The surface this binder covers on its target, an anti-sigma factor antagonist from a Bacillota bacterium, is built from helices and neighbouring loops. Acidic side chains lie in the loops, while the helices present serines, nonpolar residues and an arginine. The binder is a 94-residue miniprotein that meets this surface with two helices of its own.

Target: MDIAIRRKRNALIVSLDGELDLATAAEVKERVDAALAANAKVNHLIWDLEKVGFIDSSGLAVLLGRYKEIQARSGKVIALRALEPVRRVLTMAGMERIMQFADTEEQALAQIGGKR

Starting binder: SEVEEELDEKIAELEEFYRLALKLQARIIARIDRLEERLAEAEARGDGGAVKRLREKIARLKKLNERVKRRLRVLLKSIDDLEELKAEVRRAER

Co-folded model of the target and the binder:
């Protein structure tokens, strides 16, 4: 699993390449937690899922755990470029209740209220 | 159409099976997490017998998780195939 993390304004953008499952979940959790801890002024999280081919319950738990942290920061979680079959998994798991979907980074940044 | 309705019903059935499989997988993963906590404690106290038993239990649950993961992939493929067929039916009815 390749993990790339960058910051833009008050959002952390996490790009994943591979499968988000039991074998990869711990590293994703650790890397994102460290980045959030290092960036106290970040409120929002954007998961760039374009290159994610599979998510299961382990992956959903990673997404949910980071949502709880972002909720504590009064921010939003965006799923960017969630393509099939990943989009369907997120929908079947009810994740639309806790994250918004975007097709472009510009849309994702607009959804977090980017007046500034 | 009647064909689209039948496809919708089958898709809904497979989605429910998928959700049930996700719940099963979540229980397996929660058990693995608990056993890994116990393994760390056994390692810290140097209990080699417990370490060996816990590693074996964790390995078996990870194999079970892989079987459930394969089932999830099959279900997703089946749902995808039905959605594509539904799209073909809609195009043909125009």
């Amino acid at each position: 699993m390749d993990i790339a993390i960058r910051r833009k304004r008050n959002a952390l953008i996490v790009s994943l390449d591979g499968e988000l499952d039991l074998a990869t979940a711990a590293e994703v959790k650790e890397r994102v937690d460290a980045a959030l801890a290092a960036n106290a002024k970040v409120n929002h999280l954007i998961w760039d899922l374009e290159k994610v081919g599979f998510i299961d319950s382990s992956g959903l738990a990673v997404l949910l755990g980071r949502y709880k942290e972002i909720q504590a920061r009064s921010g939003k979680v965006i799923a960017l470029r969630a393509l099939e079959p990943v989009r369907r998994v997120l929908t079947m798991a009810g994740m639309e209740r806790i994250m918004q979907f975007a097709d472009t980074e510009e849309q994702a940044l607009a959804q977090i209220g980017g007046k500034r | 159409s009647e064909v689209e309705e039948e496809l919708d019903e089958k898709i809904a059935e497979l989605e429910e099976f998928y959700r049930l499989a996700l719940k099963l997988q979540a229980r397996i993963i929660a058990r693995i997490d608990r056993l890994e906590e116990r393994l760390a404690e056994a390692e810290a106290r140097g209990d080699g017998g417990a370490v060996k038993r816990l590693r074996e239990k964790i390995a078996r649950l990870k194999k079970l998780n892989e079987r459930v993961k394969r089932r999830l992939r099959v279900l997703l493929k089946s749902i995808d195939d039905l959605e594509e067929l539904k799209a073909e039916v809609r195009r043909a009815e125009r």

All the structures and binding effects described here come from computation, and none from measurement. Every mutation is in the binder, and each mutant is compared with the running best, which at first is the starting design.

## Mutant 1: positions 19, 22, 62 and 73

Would p.Arg19Tyr + p.Leu22Tyr + p.Lys62Gln + p.Arg73Met be a gain or a loss for binding? A large predicted loss.

On the binder's second helix, Met73 still rests against target Phe54 but cannot keep arginine's salt bridge to target Glu19, and Gln62 gives up lysine's contact with target Leu22. On the first helix, Tyr19 finds no lasting partner, while Tyr22 spreads across target Asp56, Ser57 and Leu60. Binder Gln25 also loses its hydrogen bond to Asp56. Any of these changes could contribute.

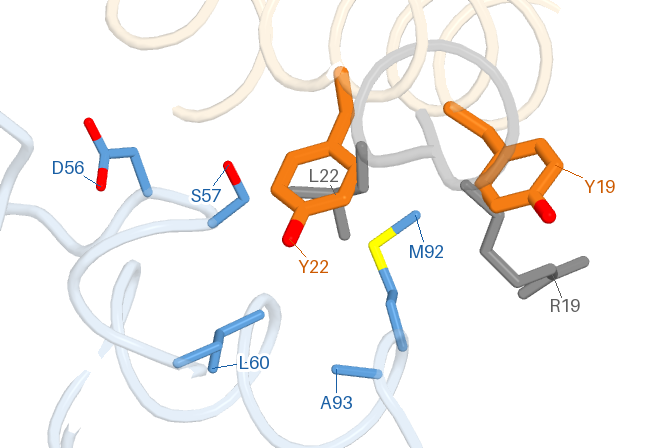
p.Leu22Tyr and p.Arg19Tyr beside target Asp56, Ser57, Leu60, Met92 and Ala93, with old side chains gray, new ones orange and target residues blue. Dashes in these pictures mark polar contacts in a single prediction; some don't hold up in repeat predictions, and the text doesn't count them.

## Mutant 2: position 25

How does predicted affinity respond to p.Gln25Asn? It holds about steady.

Binder Gln25 hydrogen-bonds to target Asp56 and Ser57, including the serine's backbone. Asparagine offers the same amide on a shorter stalk: it keeps the bonds to Ser57 and touches Asp56 without bonding to it. That seems to be enough, though the running best keeps glutamine.

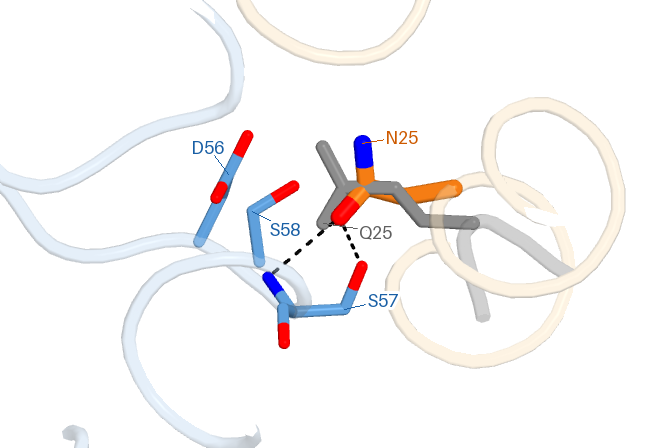
p.Gln25Asn beside target Asp56, Ser57 and Ser58.

## Mutant 3: position 73

Assume p.Arg73Asp is introduced. Is binding predicted to drop? Yes, sharply.

Binder Arg73 pairs with target Glu19 and lies against target Phe54. Aspartate loses the salt bridge and hardly reaches the ring. It also brings negative charge toward an acidic loop, which probably adds to the cost.

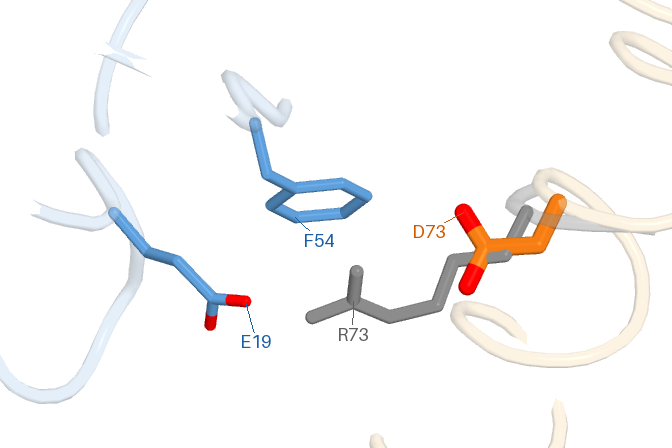
p.Arg73Asp beside target Glu19 and Phe54.

## Mutant 4: positions 15, 25, 65 and 73

Tighter or looser binding after p.Glu15Val + p.Gln25Tyr + p.Asn65Gln + p.Arg73Tyr? Much looser, by prediction.

The complex cannot be modelled reliably, so only the old contacts can guide us. The mutations remove binder Glu15's charge opposite target Arg88, binder Arg73's charge opposite target Glu19, and the amide at position 25. Binder Asn65 only grazed target Leu22. Losing several polar anchors together is a plausible cause.

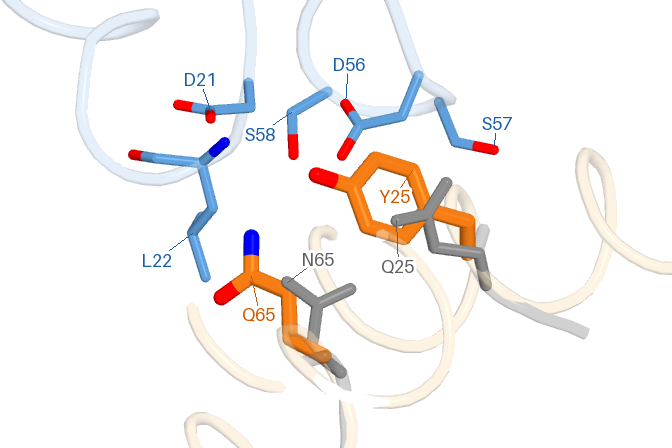
p.Gln25Tyr and p.Asn65Gln, laid onto the earlier design's pose, beside target Asp21, Leu22, Asp56, Ser57 and Ser58.

## Mutant 5: positions 15, 22, 62 and 69

Is p.Glu15Asp + p.Leu22Ile + p.Lys62Ile + p.Lys69Arg a gain or a loss? A heavy predicted loss.

Several of these swaps look conservative, yet no dependable binding arrangement emerges. Aspartate has less reach toward target Arg88, isoleucine branches closer to the backbone than the leucine that met target Leu60, and arginine is bulkier than the lysine facing target Glu19 and Asp21. Their individual effects cannot be separated here.

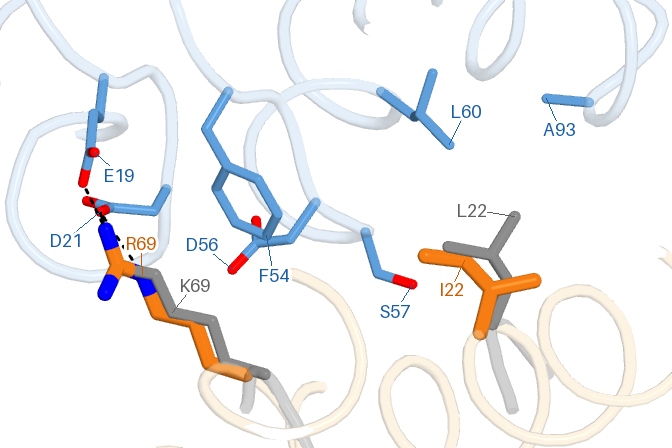
p.Lys69Arg and p.Leu22Ile beside target Glu19, Asp21, Phe54, Asp56, Ser57, Leu60 and Ala93.

## Mutant 6: positions 19, 22, 65 and 73

What happens to predicted affinity with p.Arg19Leu + p.Leu22Val + p.Asn65Leu + p.Arg73Gln? It falls steeply.

The binder's placement becomes uncertain. Its Arg19 and Asn65 made only glancing contacts, so suspicion falls more naturally on shortening the side chain that reached target Leu60 and neutralising the one that paired with target Glu19.

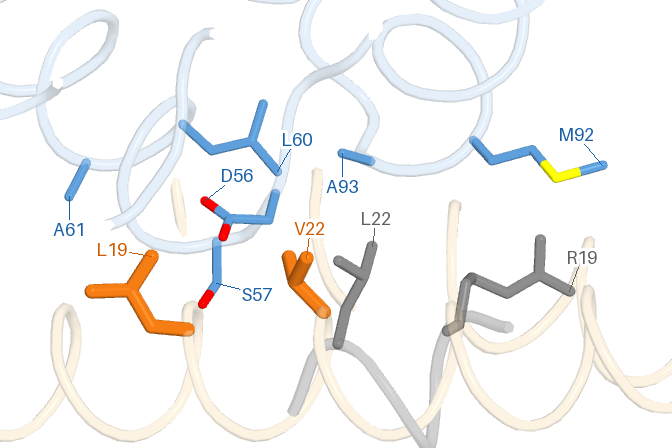
p.Leu22Val and p.Arg19Leu beside target Asp56, Ser57, Leu60, Ala61, Met92 and Ala93.

## Mutant 7: positions 15, 26, 29 and 72

Suppose we make p.Glu15Lys + p.Ala26Met + p.Ile29Leu + p.Leu72Phe. Is binding predicted to drop? Yes, by a lot.

There is no trustworthy complex to inspect. Binder Lys15 would offer a positive charge to target Arg88, where glutamate made a salt bridge. Larger side chains at binder positions 26 and 72 might also crowd target Ser57 and Phe54, respectively.

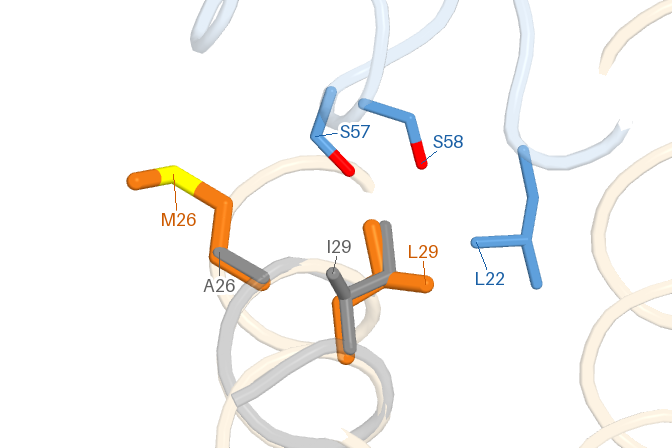
p.Ile29Leu and p.Ala26Met beside target Leu22, Ser57 and Ser58.

## Mutant 8: position 69

Tighter or looser after p.Lys69Arg alone? Far looser, the prediction says.

Like lysine, binder Arg69 forms salt bridges with target Glu19 and Asp21 and touches target Phe54. It loses only the close packing on Asp21, which hardly explains so large a fall. Keeping the charge is evidently not sufficient at this position.

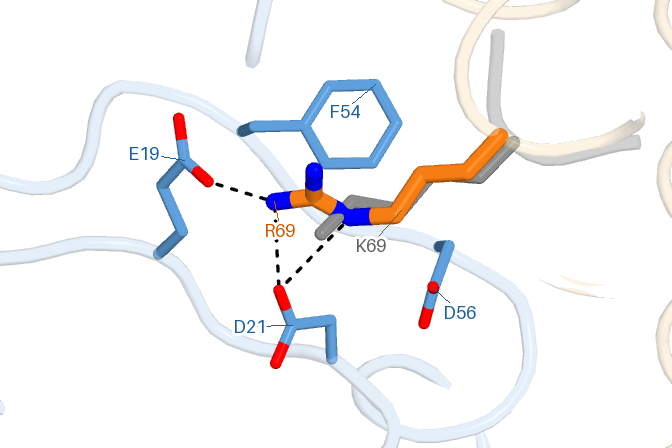
p.Lys69Arg beside target Glu19, Asp21, Phe54 and Asp56.

## Mutant 9: position 29

Would p.Ile29Met count as a gain or a loss? A predicted loss.

Binder Ile29, on the first helix, sits against target Ser57 and Ser58. Methionine leaves the serines and meets target Leu22 instead. A long, flexible side chain may be costly to hold in place here, although the contacts do not establish that.

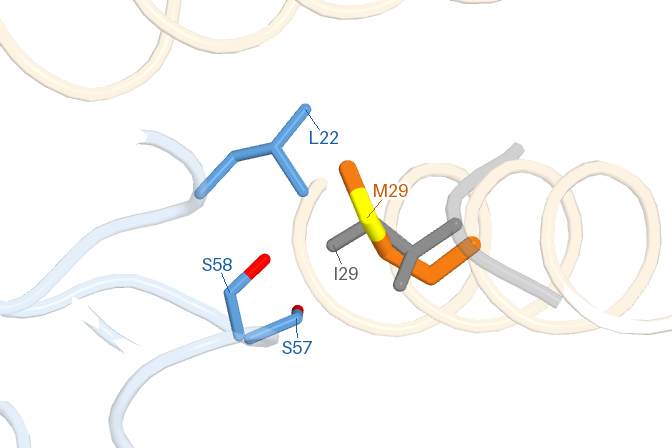
p.Ile29Met beside target Leu22, Ser57 and Ser58.

## Mutant 10: position 29 again

Which way does predicted affinity move with p.Ile29Val? It rises, and this mutant becomes the running best.

Valine also trades the serines for target Leu22, and binder Leu22 loses its backbone hydrogen bond to target Ser57. Since methionine found the same partner and fared worse, that contact alone cannot explain the gain. Perhaps a compact, branched side chain simply fits the space better.

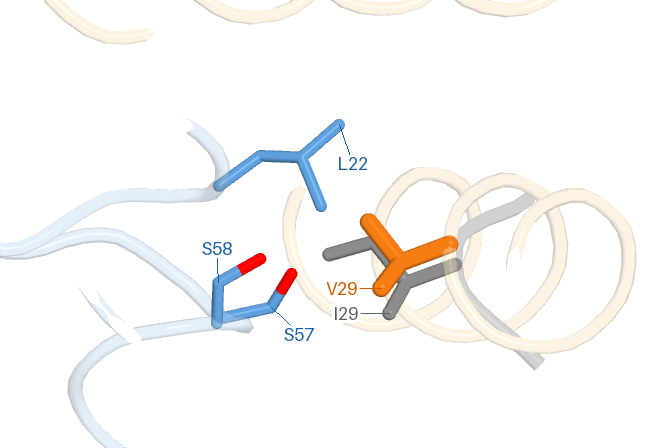
p.Ile29Val beside target Leu22, Ser57 and Ser58.

## Mutant 11: positions 15, 18, 22 and 25

Assume p.Glu15Lys + p.Tyr18Leu + p.Leu22Val + p.Gln25Glu goes in. Is binding predicted to drop? Yes, severely.

The prediction settles on no convincing complex. All these mutations lie along the first helix's binding face. They set like charges opposite target Arg88 and Asp56, remove the ring covering target Val89 and Met92, and shorten the reach toward target Leu60. Each is a reasonable suspect.

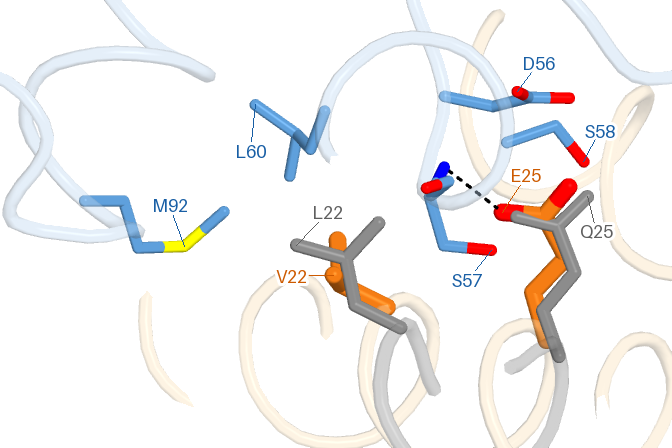
p.Gln25Glu and p.Leu22Val beside target Asp56, Ser57, Ser58, Leu60 and Met92.

## Mutant 12: positions 19, 29, 32 and 83

Tighter or looser with p.Arg19Trp + p.Val29Ala + p.Ile32Thr + p.Glu83Asp? Predicted binding is much looser.

Binder Trp19 touches target Ala93, whereas arginine lay against target Met92. Binder Ala29 only brushes target Leu22, and Thr32 loses isoleucine's faint contact with it. Binder Asp83 keeps the salt bridge to target Arg88 but no longer lies along it, and binder Leu22 leaves target Leu60. Thinner packing overall may be the problem.

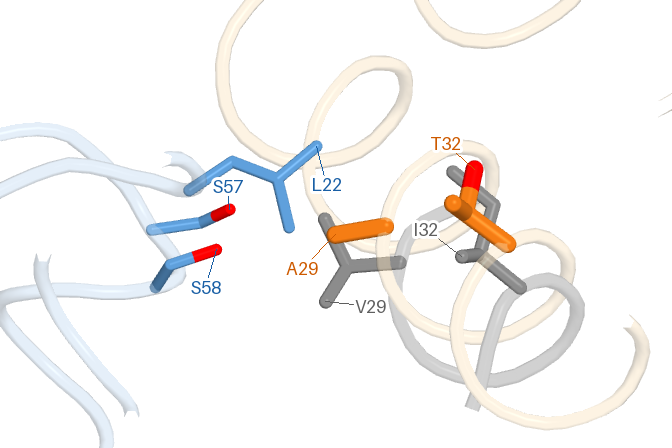
p.Val29Ala and p.Ile32Thr beside target Leu22, Ser57 and Ser58.

## Mutant 13: position 25 with Val29 in place

Is p.Gln25Asn now a gain or a loss? Neither one, as predicted binding stays about level.

Binder Asn25 again keeps the hydrogen bonds to target Ser57 and gives up the one to target Asp56, while binder Tyr18 slips off target Val89. The site appears to accept either amide, and glutamine stays in the running best.

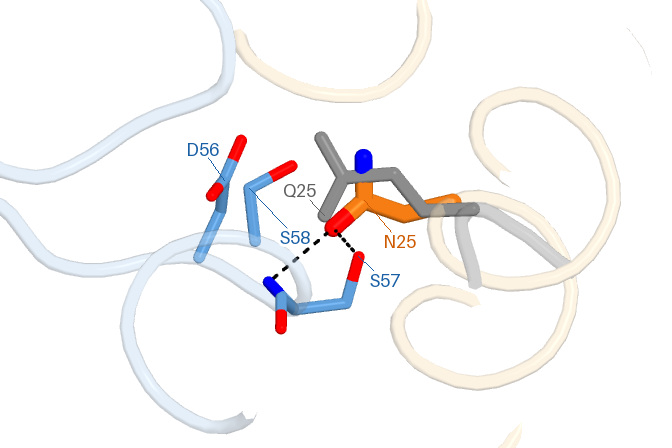
p.Gln25Asn beside target Asp56, Ser57 and Ser58.

## Mutant 14: position 32

What does p.Ile32Ala do to predicted affinity? It lowers it.

Binder Ile32 makes only marginal contact with target Leu22, and alanine makes none that persists. So small a change does not readily account for the result. Isoleucine might shelter the edge of the interface or support the binder's own fold.

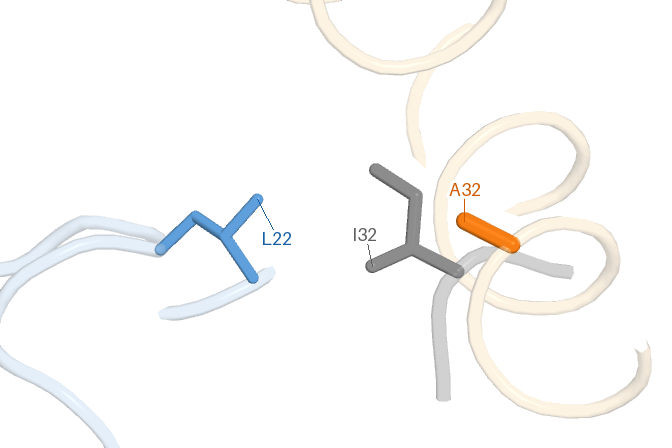
p.Ile32Ala beside target Leu22.

## Mutant 15: another side chain at 25

Say we introduce p.Gln25Met. Is binding predicted to drop? Yes, markedly.

The binder can no longer be placed with confidence. Methionine is close to glutamine in size but cannot reproduce its hydrogen bonds to target Asp56 and Ser57. Taken with the tolerance for asparagine, this suggests that the amide matters more than the length.

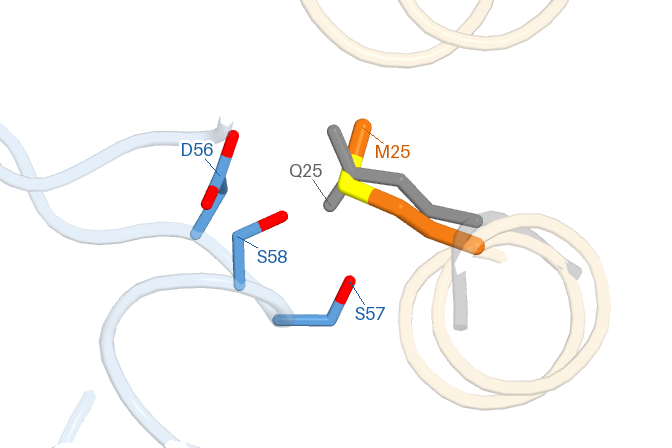
p.Gln25Met beside target Asp56, Ser57 and Ser58.

## Mutant 16: position 18

Tighter or looser after p.Tyr18Lys? Expected binding is far looser.

No credible bound structure results. Binder Tyr18 lays its ring over target Val89 and Met92, a nonpolar patch. Lysine would bring a charge there, near the positive target Arg88, and would probably cover the patch poorly.

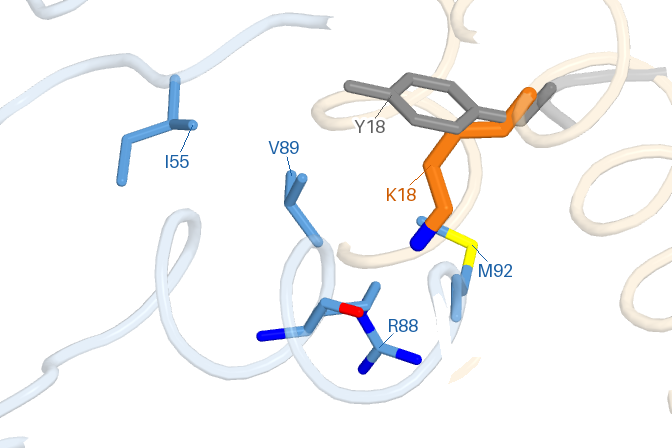
p.Tyr18Lys, laid onto the earlier design's pose, beside target Ile55, Arg88, Val89 and Met92.

## Mutant 17: positions 15, 26, 76 and 83

Would p.Glu15Asp + p.Ala26Gly + p.Leu76Phe + p.Glu83Gln be a gain or a loss? A substantial predicted loss.

Binder Asp15 keeps glutamate's contacts with target Arg88 and Met92, and Gly26 gains a backbone hydrogen bond to target Ser57. But binder Phe76 meets target Pro85 in place of Arg88 and Val89, and neutral Gln83 loses the salt bridge to Arg88. A weaker grip around that arginine may contribute, as may glycine's tendency to loosen helices.

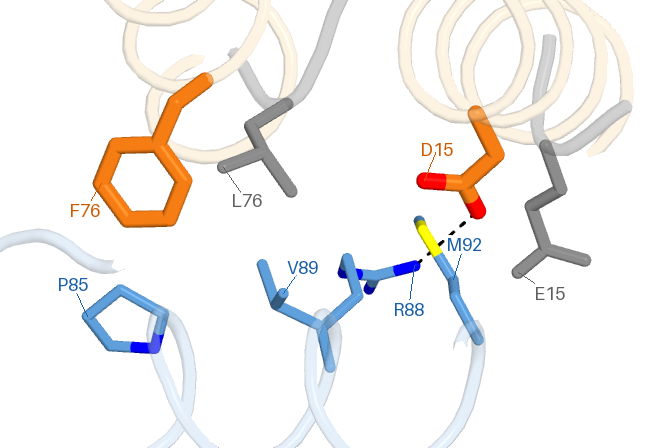
p.Leu76Phe and p.Glu15Asp beside target Pro85, Arg88, Val89 and Met92.

## Mutant 18: position 18 again

How does predicted affinity change with p.Tyr18Phe? It rises, and Phe18 joins Val29 in the running best.

The ring still covers target Val89 and Met92. Tyrosine's hydroxyl had no evident hydrogen-bond partner on the target, so removing it may suit this oily patch. Elsewhere, binder Lys69 regains a salt bridge to target Glu19, and binder Leu76 reaches target Phe54.

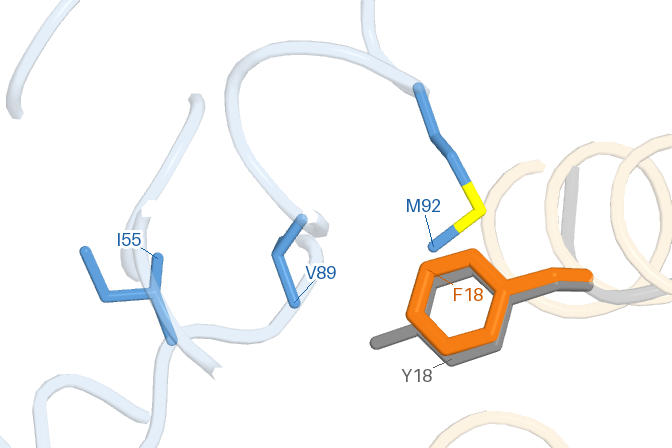
p.Tyr18Phe beside target Ile55, Val89 and Met92.

## Mutant 19: positions 25, 72, 73 and 80

Assume p.Gln25Asn + p.Leu72Met + p.Arg73Lys + p.Asp80Ala is introduced. Is binding predicted to drop? No, it is predicted to rise, and all four mutations enter the running best.

Binder Asn25 hydrogen-bonds to both target Asp56 and Ser57. Binder Met72 settles against target Phe54 and Asp56, which leucine only skimmed, and Lys73 preserves arginine's contacts with target Glu19 and Phe54. Binder Ala80 sheds an unfavourable charge near target Glu84, along with a salt bridge to target Arg88, which binder Glu15 now pairs with. Better packing and less repulsion could both help, but no single mutation can take the credit.

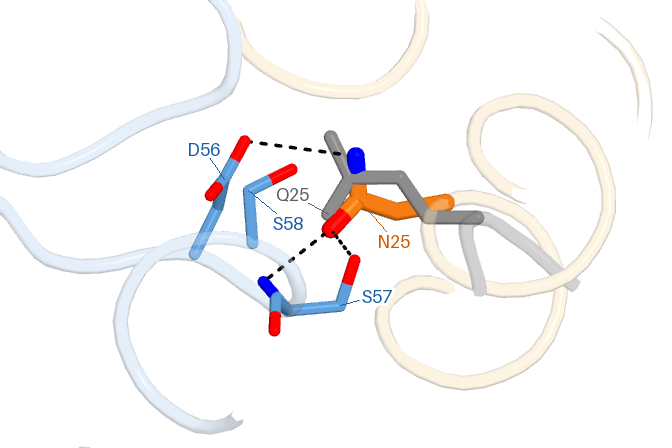
p.Gln25Asn beside target Asp56, Ser57 and Ser58.

## What this target wants

The best design overall carries p.Tyr18Phe + p.Gln25Asn + p.Ile29Val + p.Leu72Met + p.Arg73Lys + p.Asp80Ala. Its interface is modelled with confidence, and it is predicted to bind far better than the starting design.

Final binder: SEVEEELDEKIAELEEFFRLALKLNARIVARIDRLEERLAEAEARGDGGAVKRLREKIARLKKLNERVKRRMKVLLKSIADLEELKAEVRRAER

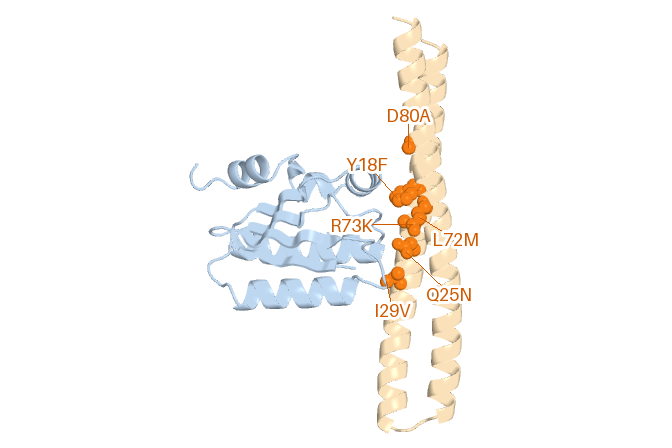
The whole final complex, with the target pale blue, the binder pale orange and side chains that differ from the start as orange spheres.

On the binder's first helix, the predictions favor a nonpolar ring at 18 over target Val89 and Met92, and an amide at 25 for target Asp56 and Ser57. They favor compact valine at 29 and keeping isoleucine at 32, though both have little direct contact in the final model. Binder Leu22 covers target Leu60, and every mutant replacing it fares badly, always alongside other mutations.

On the second helix, they favor lysine at 69 and a positive charge at 73, facing target Asp21 and Glu19. Binder Met72 and Leu76 supply nonpolar packing around target Phe54. Target Arg88 is held by binder Glu15 and Glu83, with Ile79 against it. Support for these last two groups, and for alanine at 80, comes from modelled contacts and combined mutations only.

The predictions argue against lysine at 18, methionine at 25 or 29, alanine at 32, arginine at 69 and aspartate at 73. They favor a binder that answers the target's charges with opposite ones, offers an amide to its serine and keeps its nonpolar patches covered.